The target is a nitroreductase from the Mycobacteriaceae, or possibly one domain of it. Its site combines strand residues, a short arginine-rich loop and part of a helix, and the binder facing it is a nanobody.

Target sequence: MLTDTPLIRGVVRRFNKHALNPAMMHLAGRRHWYAAVMRHTGRRSGRHYATPVVADRVANGFIVPLPYGTDVDWLRNVQASGAAAVSVGGHTYDVVEPEIIDAATAGPQLSPRRRRVFQAFGIKRFVKLKMDRS

Starting nanobody: QVQLVESGGALVQPGGSLRLSCAASGFTVSSSEMRWYRQAPGKEREWVATIARIRGSTAYEDSVKGRFTISRDDARNTVYLQMNSLKPEDTAVYYCAKNLNPDWDPNEELSWGQGTQVTVSS

Predicted starting complex, target first:
């Protein structure tokens, strides 16, 4: 159980040190970088988990950068269930249909400032999540 | 109050199929996250499948993915588990569960049915 381990340690423990993007390591110490929470269902336990993430609101959903690639537990959980929630700004948004996209696809959907930030940090992959309007 | 009654458990041969039913009362199945669990003799109860409130999105434990399908019938207020290509390791008591905390709360509380026995043996 992770009750004795702070969420920050849990998130850092999931990161492979050799796979860590140096720019994301730098941002991990910034208090507002992880301003959103991904809520997901464990693919082996069926339990709900909460993982701090970067999430940018876009038309009909969110784009979440994947600085450590696609082999992270929260993303595997979201892909397995096809559903999740993004909590940001005091609101929780149900999201569906996770789609892995590259920077060329993600960039035009992001604000120019956010695109430049992600480009500067070498973020190559993202997941797009559609907001469930139901 | 919330009641869940499972049925459909049986003795089947390996490779066979069964459909389990979970009749719900005291709430609407479409308004809740519904789950199936199973417990084999001497083992802990383990998660099998979930059908979410939103869009009825489904999730499955790895060993049953592709063989089991969770579904619901809102008109009958019933949740189903279709089990195909059954194996001896699927032998267990199967339990339907309702998540009492429907808003992604990590501190989940579940309401359980009494279970139905599935035995896969030649």
């Amino acid at each position: 159980m992770l009750t004795d381990t702070p969420l920050i340690r849990g998130v850092v423990r999931r990161f492979n040190k050799h796979a860590l993007n140096p720019a994301m390591m730098h941002l991990a110490g910034r208090r507002h970088w992880y301003a959103a929470v991904m809520r997901h269902t464990g693919r082996r336990s069926g339990r709900h988990y909460a993982t701090p993430v970067v999430a940018d609101r876009v038309a009909n959903g969110f784009i979440v950068p994947l600085p450590y690639g696609t082999d992270v537990d929260w993303l595997r959980n979201v892909q397995a269930s096809g559903a999740a929630a993004v909590s940001v700004g005091g609101h929780t948004y149900d999201v569906v249909e996770p789609e892995i996209i590259d920077a060329a696809t993600a960039g035009p959907q992001l604000s120019p400032r956010r695109r430049r930030v992600f480009q500067a940090f070498g973020i190559k992959r993202f997941v797009k999540l559609k907001m469930d309007r139901s | 109050q919330v009641q869940l009654v499972e049925s459909g458990g049986a003795l089947v041969q390996p490779g066979g199929s069964l459909r389990l039913s979970c009749a719900a009362s005291g709430f609407t199945v479409s308004s809740s996250e519904m789950r199936w669990y199973r417990q084999a003799p001497g083992k802990e109860r383990e998660w099998v499948a979930t059908i979410a409130r939103i869009r009825g999105s489904t999730a499955y434990e790895d060993s049953v993915k592709g063989r089991f399908t969770i579904s619901r019938d809102d008109a009958r207020n019933t949740v189903y588990l279709q089990m195909n290509s059954l194996k001896p390791e699927d032998t267990a008591v199967y339990y339907c569960a309702k998540n009492l905390n429907p808003d992604w709360d990590p501190n989940e509380e579940l309401s359980w049915g009494q279970g139905t026995q599935v035995t896969v043996s030649s």

Every structure and change in binding described here is a computational prediction, not an observation. Residues are numbered sequentially along each chain, not by an antibody scheme.

At the start, the nanobody's CDR1 meets target Gly46 and His48, CDR2 reaches toward Asp94 and Asp132, CDR3 lies across the strands around His40 and Ala84, and the framework rests against the Arg44 loop. Each step modifies the current lead, the best design so far.

What happens with Arg55Gly in CDR2? Computed binding goes down. The arginine lies against target Val96 and forms salt bridges with Glu97 and Asp132. Glycine has no side chain to do either, a likely reason for the loss, although the variant cannot be placed reliably on the target.

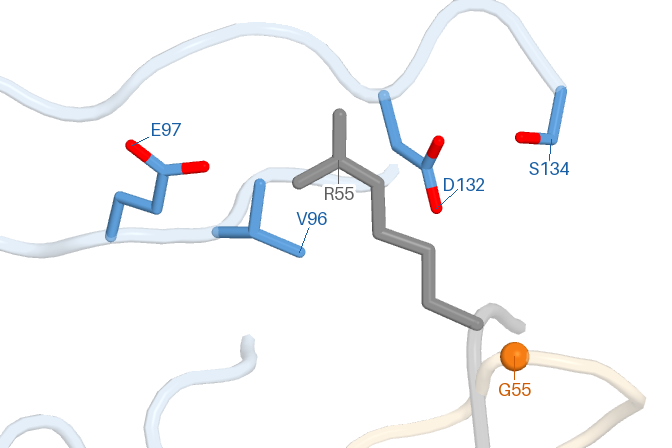
Arg55Gly overlaid on the earlier pose near target Val96, Glu97 and Asp132, with the old residue gray, the new one orange and the target's residues blue. Throughout, dashed lines are the polar contacts of just the one model drawn; only those that persist from model to model count as bonds in the text.

And with a polar side chain there, Arg55Asn? This too ranks worse than the starting design. Its binding geometry is uncertain, but asparagine is shorter than arginine and uncharged, so it cannot reproduce the salt bridges.

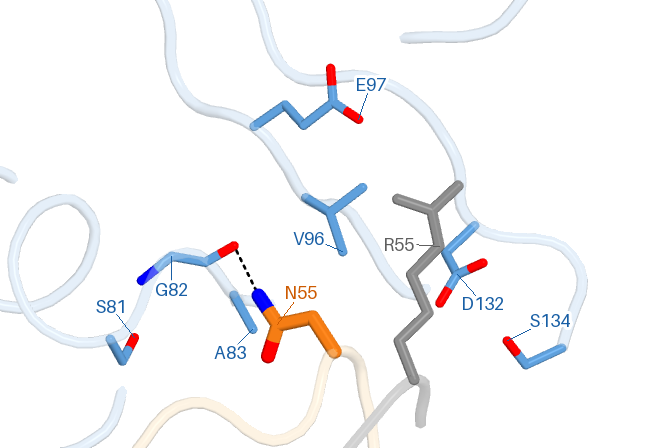
Arg55Asn with target residues including Val96, Glu97 and Asp132.

How does Glu33Gly + Arg35Phe fare in CDR1? The calculation disfavors it. Both original residues hydrogen-bond to target His48, and Arg35 also bonds to the backbone of Gly46. Neither replacement has a side chain capable of this, but no dependable pose emerges, and this step cannot apportion the blame.

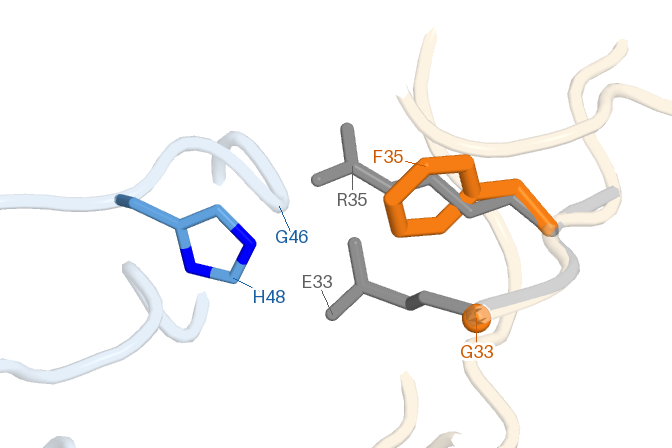
Glu33Gly + Arg35Phe overlaid on the earlier pose beside target Gly46 and His48.

What about Glu108Met in CDR3? Computed binding goes up, and the variant becomes the current lead. Glutamate rests against target Arg47 without a salt bridge, whereas methionine settles against His48. A flexible, nonpolar side chain may suit the histidine ring, and it costs less to withdraw from water than a carboxylate.

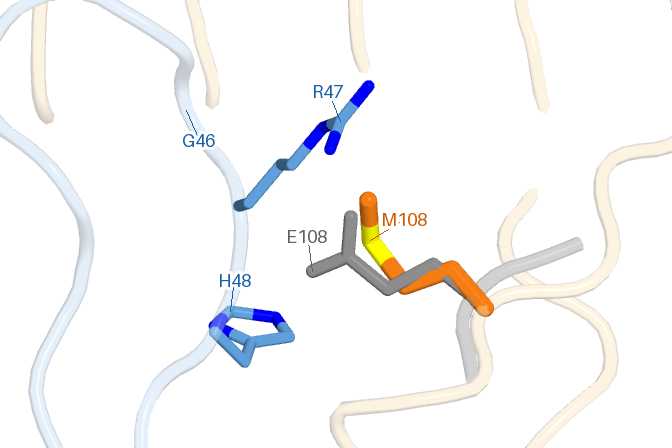
Glu108Met beside target Gly46, Arg47 and His48.

What does added bulk do in CDR2, with Ala52Phe? It is predicted to be beneficial and is carried forward. Alanine makes no consistent contact, while phenylalanine reaches target Thr41 and Ser81, plausibly filling unused space. Its neighbors may contribute too: binder Arg53 gains a salt bridge to target Asp94, Ile54 contacts that same aspartate, and Arg55 leaves target Ser134 and meets Val96.

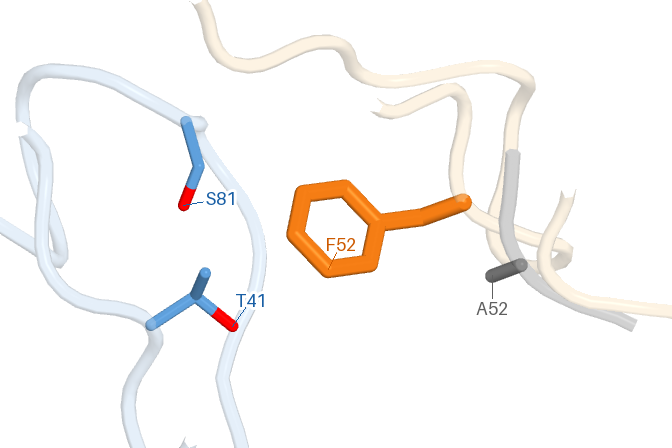
Ala52Phe with target Thr41 and Ser81.

What if a charge is reversed, with Arg55Asp? The variant ranks far worse than the current lead. Arginine pairs with target Glu97 and Asp132, and aspartate would bring negative charge to this acidic patch. Repulsion is a reasonable inference, though there is no trustworthy pose to confirm it.

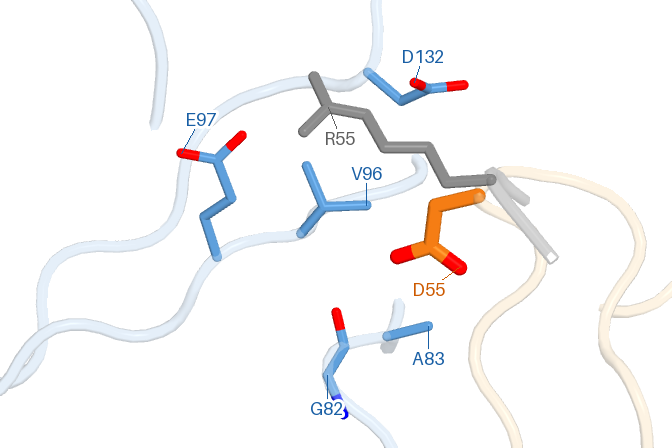
Arg55Asp overlaid on the earlier pose near target Val96, Glu97 and Asp132.

Can one aromatic stand in for another, with Trp104Tyr in CDR3? The substitution is inferior by the score. Tryptophan covers target Arg39, His40 and Ala83 through Ala85, and hydrogen-bonds to Asp94. Tyrosine keeps much of that packing but loses Ala83 and bonds to the backbone of Ala84 instead of Asp94. The larger indole seems better able to cover the patch while reaching the aspartate.

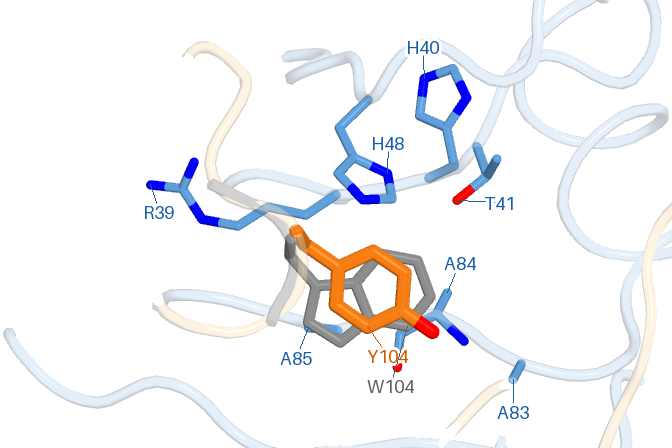
Trp104Tyr among target Arg39, His40 and Ala83 through Ala85.

What comes of Arg35Ala in CDR1? Computed binding goes down. The hydrogen bond to the backbone of target Gly46 disappears, and alanine finds no lasting partner. Binder Met108 picks up a contact with target Arg47, apparently too little to compensate.

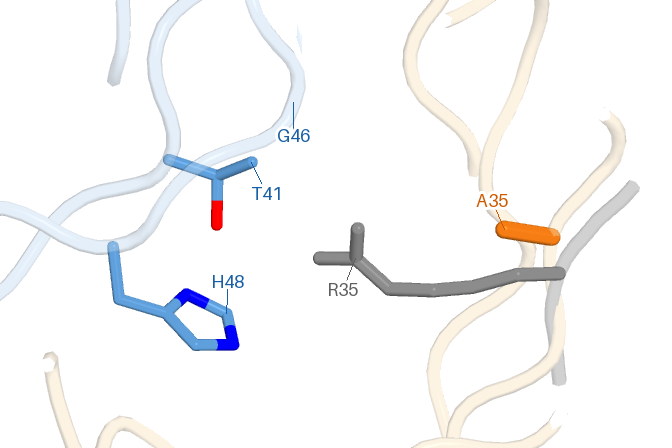
Arg35Ala with target Thr41, Gly46 and His48.

How does a nonpolar residue of similar size behave, with Glu33Leu? It is predicted to be strongly deleterious. Glutamate hydrogen-bonds to target His48, which leucine's side chain cannot do. The variant's placement is unresolved, but the result suggests that size alone is not enough here.

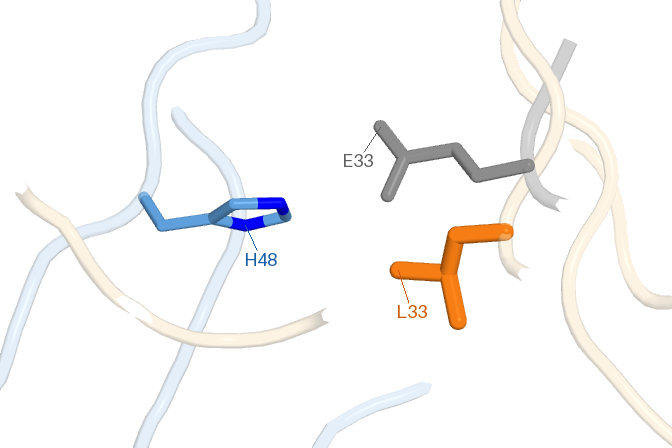
Glu33Leu beside target His48.

And Arg35Gly? It ranks far worse. Like alanine, glycine gives up the bond to target Gly46, and this time the complex has no well-defined arrangement. Glycine may also loosen the nanobody's backbone, which could explain the larger penalty.

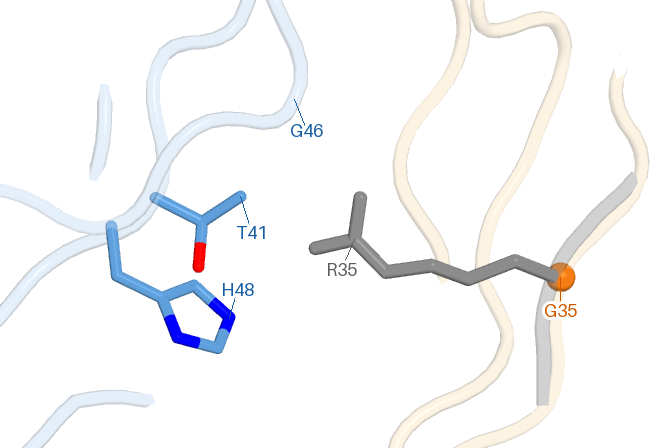
Arg35Gly overlaid on the earlier pose near target Thr41, Gly46 and His48.

What follows from Arg53Glu in CDR2? Computed binding goes down sharply. Arginine forms a salt bridge with target Asp94, so glutamate would probably turn attraction into repulsion. Its own contacts cannot be read with confidence.

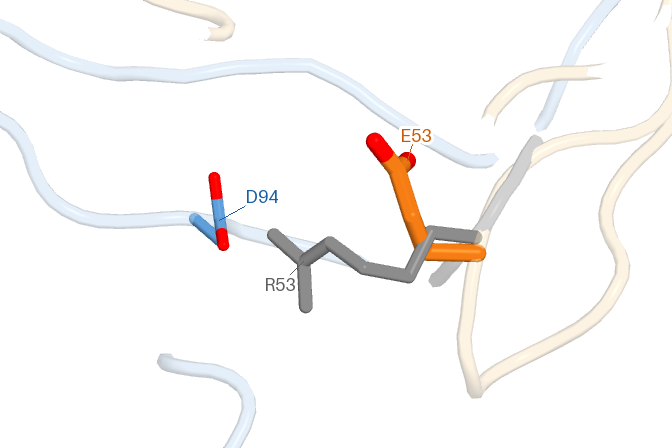
Arg53Glu overlaid on the earlier pose beside target Asp94.

What of the opposite exchange in CDR1, Glu33Arg? The calculation strongly disfavors it and yields no reliable geometry. Glutamate can accept a hydrogen bond from target His48, whereas arginine is a longer, positively charged donor. Together with the leucine result, this points to a need for an acceptor, perhaps an acidic one.

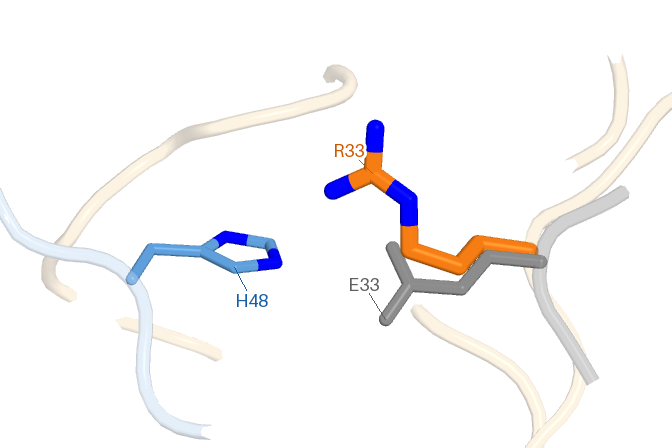
Glu33Arg beside target His48.

Does Thr58Ala in CDR2 make a difference? It ranks better and joins the current lead. Threonine and alanine both only graze target Ala80 and Ser81, so the contacts do not explain the gain.

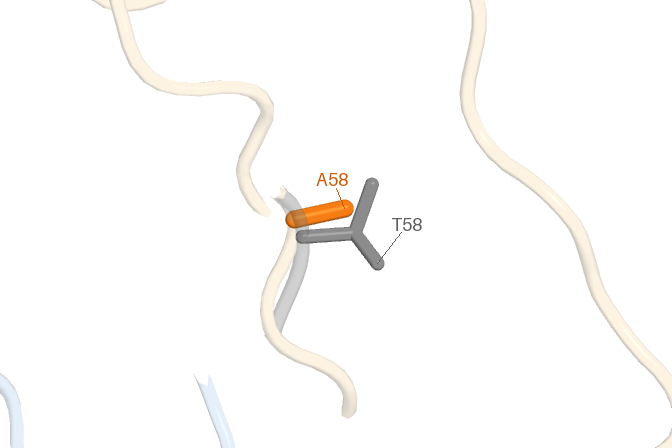
Thr58Ala, with no target residue close enough to be drawn.

What does Arg53His + Ser57Ala do? The pair is superior by the score, and both substitutions are kept. Histidine replaces the salt bridge to target Asp94 with a hydrogen bond and close packing, while position 57 stays at the fringe, near target Ser81 and Ala83. Elsewhere, binder Asp103 no longer sits close to the like charge of target Asp94, and binder Arg55 loses its contacts with Val96 and Glu97. A better fit around the target aspartate may outweigh those losses, but neither substitution can be credited alone.

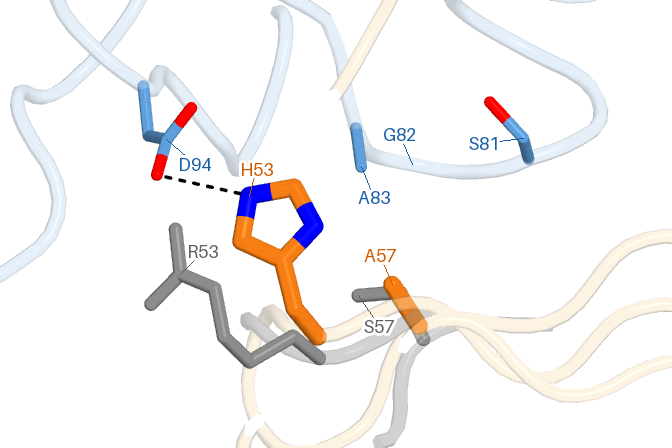
Arg53His + Ser57Ala with target Ser81, Gly82, Ala83 and Asp94.

What happens when a ring gives way to a charged chain, with Phe52Lys? Computed binding goes down by a large margin. Phenylalanine's packing against target Thr41 and Ser81 is exchanged for hydrogen bonds to Thr41 and His48. Binder Arg35 and the backbone of Asp105 also gain bonds to target His48, while binder His53 loses its packing against Asp94. The new bonds apparently do not repay the lost packing and the likely cost of partly burying a charge.

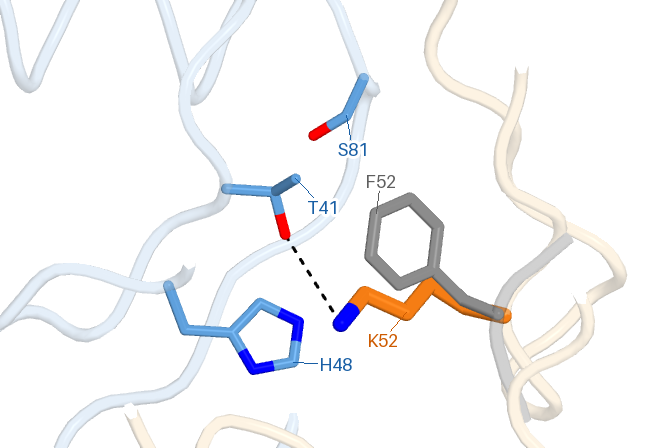
Phe52Lys with target Thr41, His48 and Ser81.

The best design overall carries Ala52Phe + Arg53His + Ser57Ala + Thr58Ala + Glu108Met. It ranks far better than the start, and its interface is predicted with confidence.

Final nanobody: QVQLVESGGALVQPGGSLRLSCAASGFTVSSSEMRWYRQAPGKEREWVATIFHIRGAAAYEDSVKGRFTISRDDARNTVYLQMNSLKPEDTAVYYCAKNLNPDWDPNMELSWGQGTQVTVSS

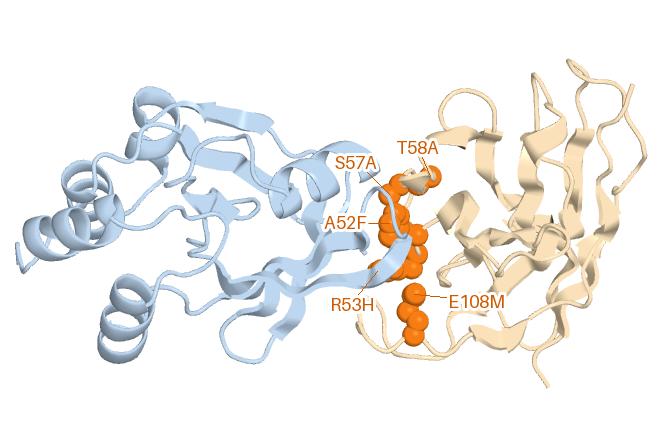
The final complex, with the target pale blue, the binder pale orange and the side chains that differ from the start as orange spheres.

So what does this target want from a binder? Around target Gly46 and His48, the predictions favor a hydrogen-bond acceptor at binder position 33, a long donor at 35 and nonpolar packing at 108, supplied by glutamate, arginine and methionine. They also favor large aromatics: Phe52 against target Thr41 and Ser81, and Trp104 across the strands and out to Asp94. That aspartate is well served by binder His53, tested only together with Ala57, and is also contacted by Ile54. Alanine is preferred to threonine at 58, for unclear reasons. Framework Trp47 and Asp62 engage the target's Arg44 loop, though no step tests them.

The predictions disfavor acidic residues at binder positions 53 and 55, which face target carboxylates, along with small residues at 35, leucine or arginine at 33, lysine at 52 and tyrosine at 104. Arg55 outranks every replacement tried in earlier leads, although it is not among the final design's main contacts.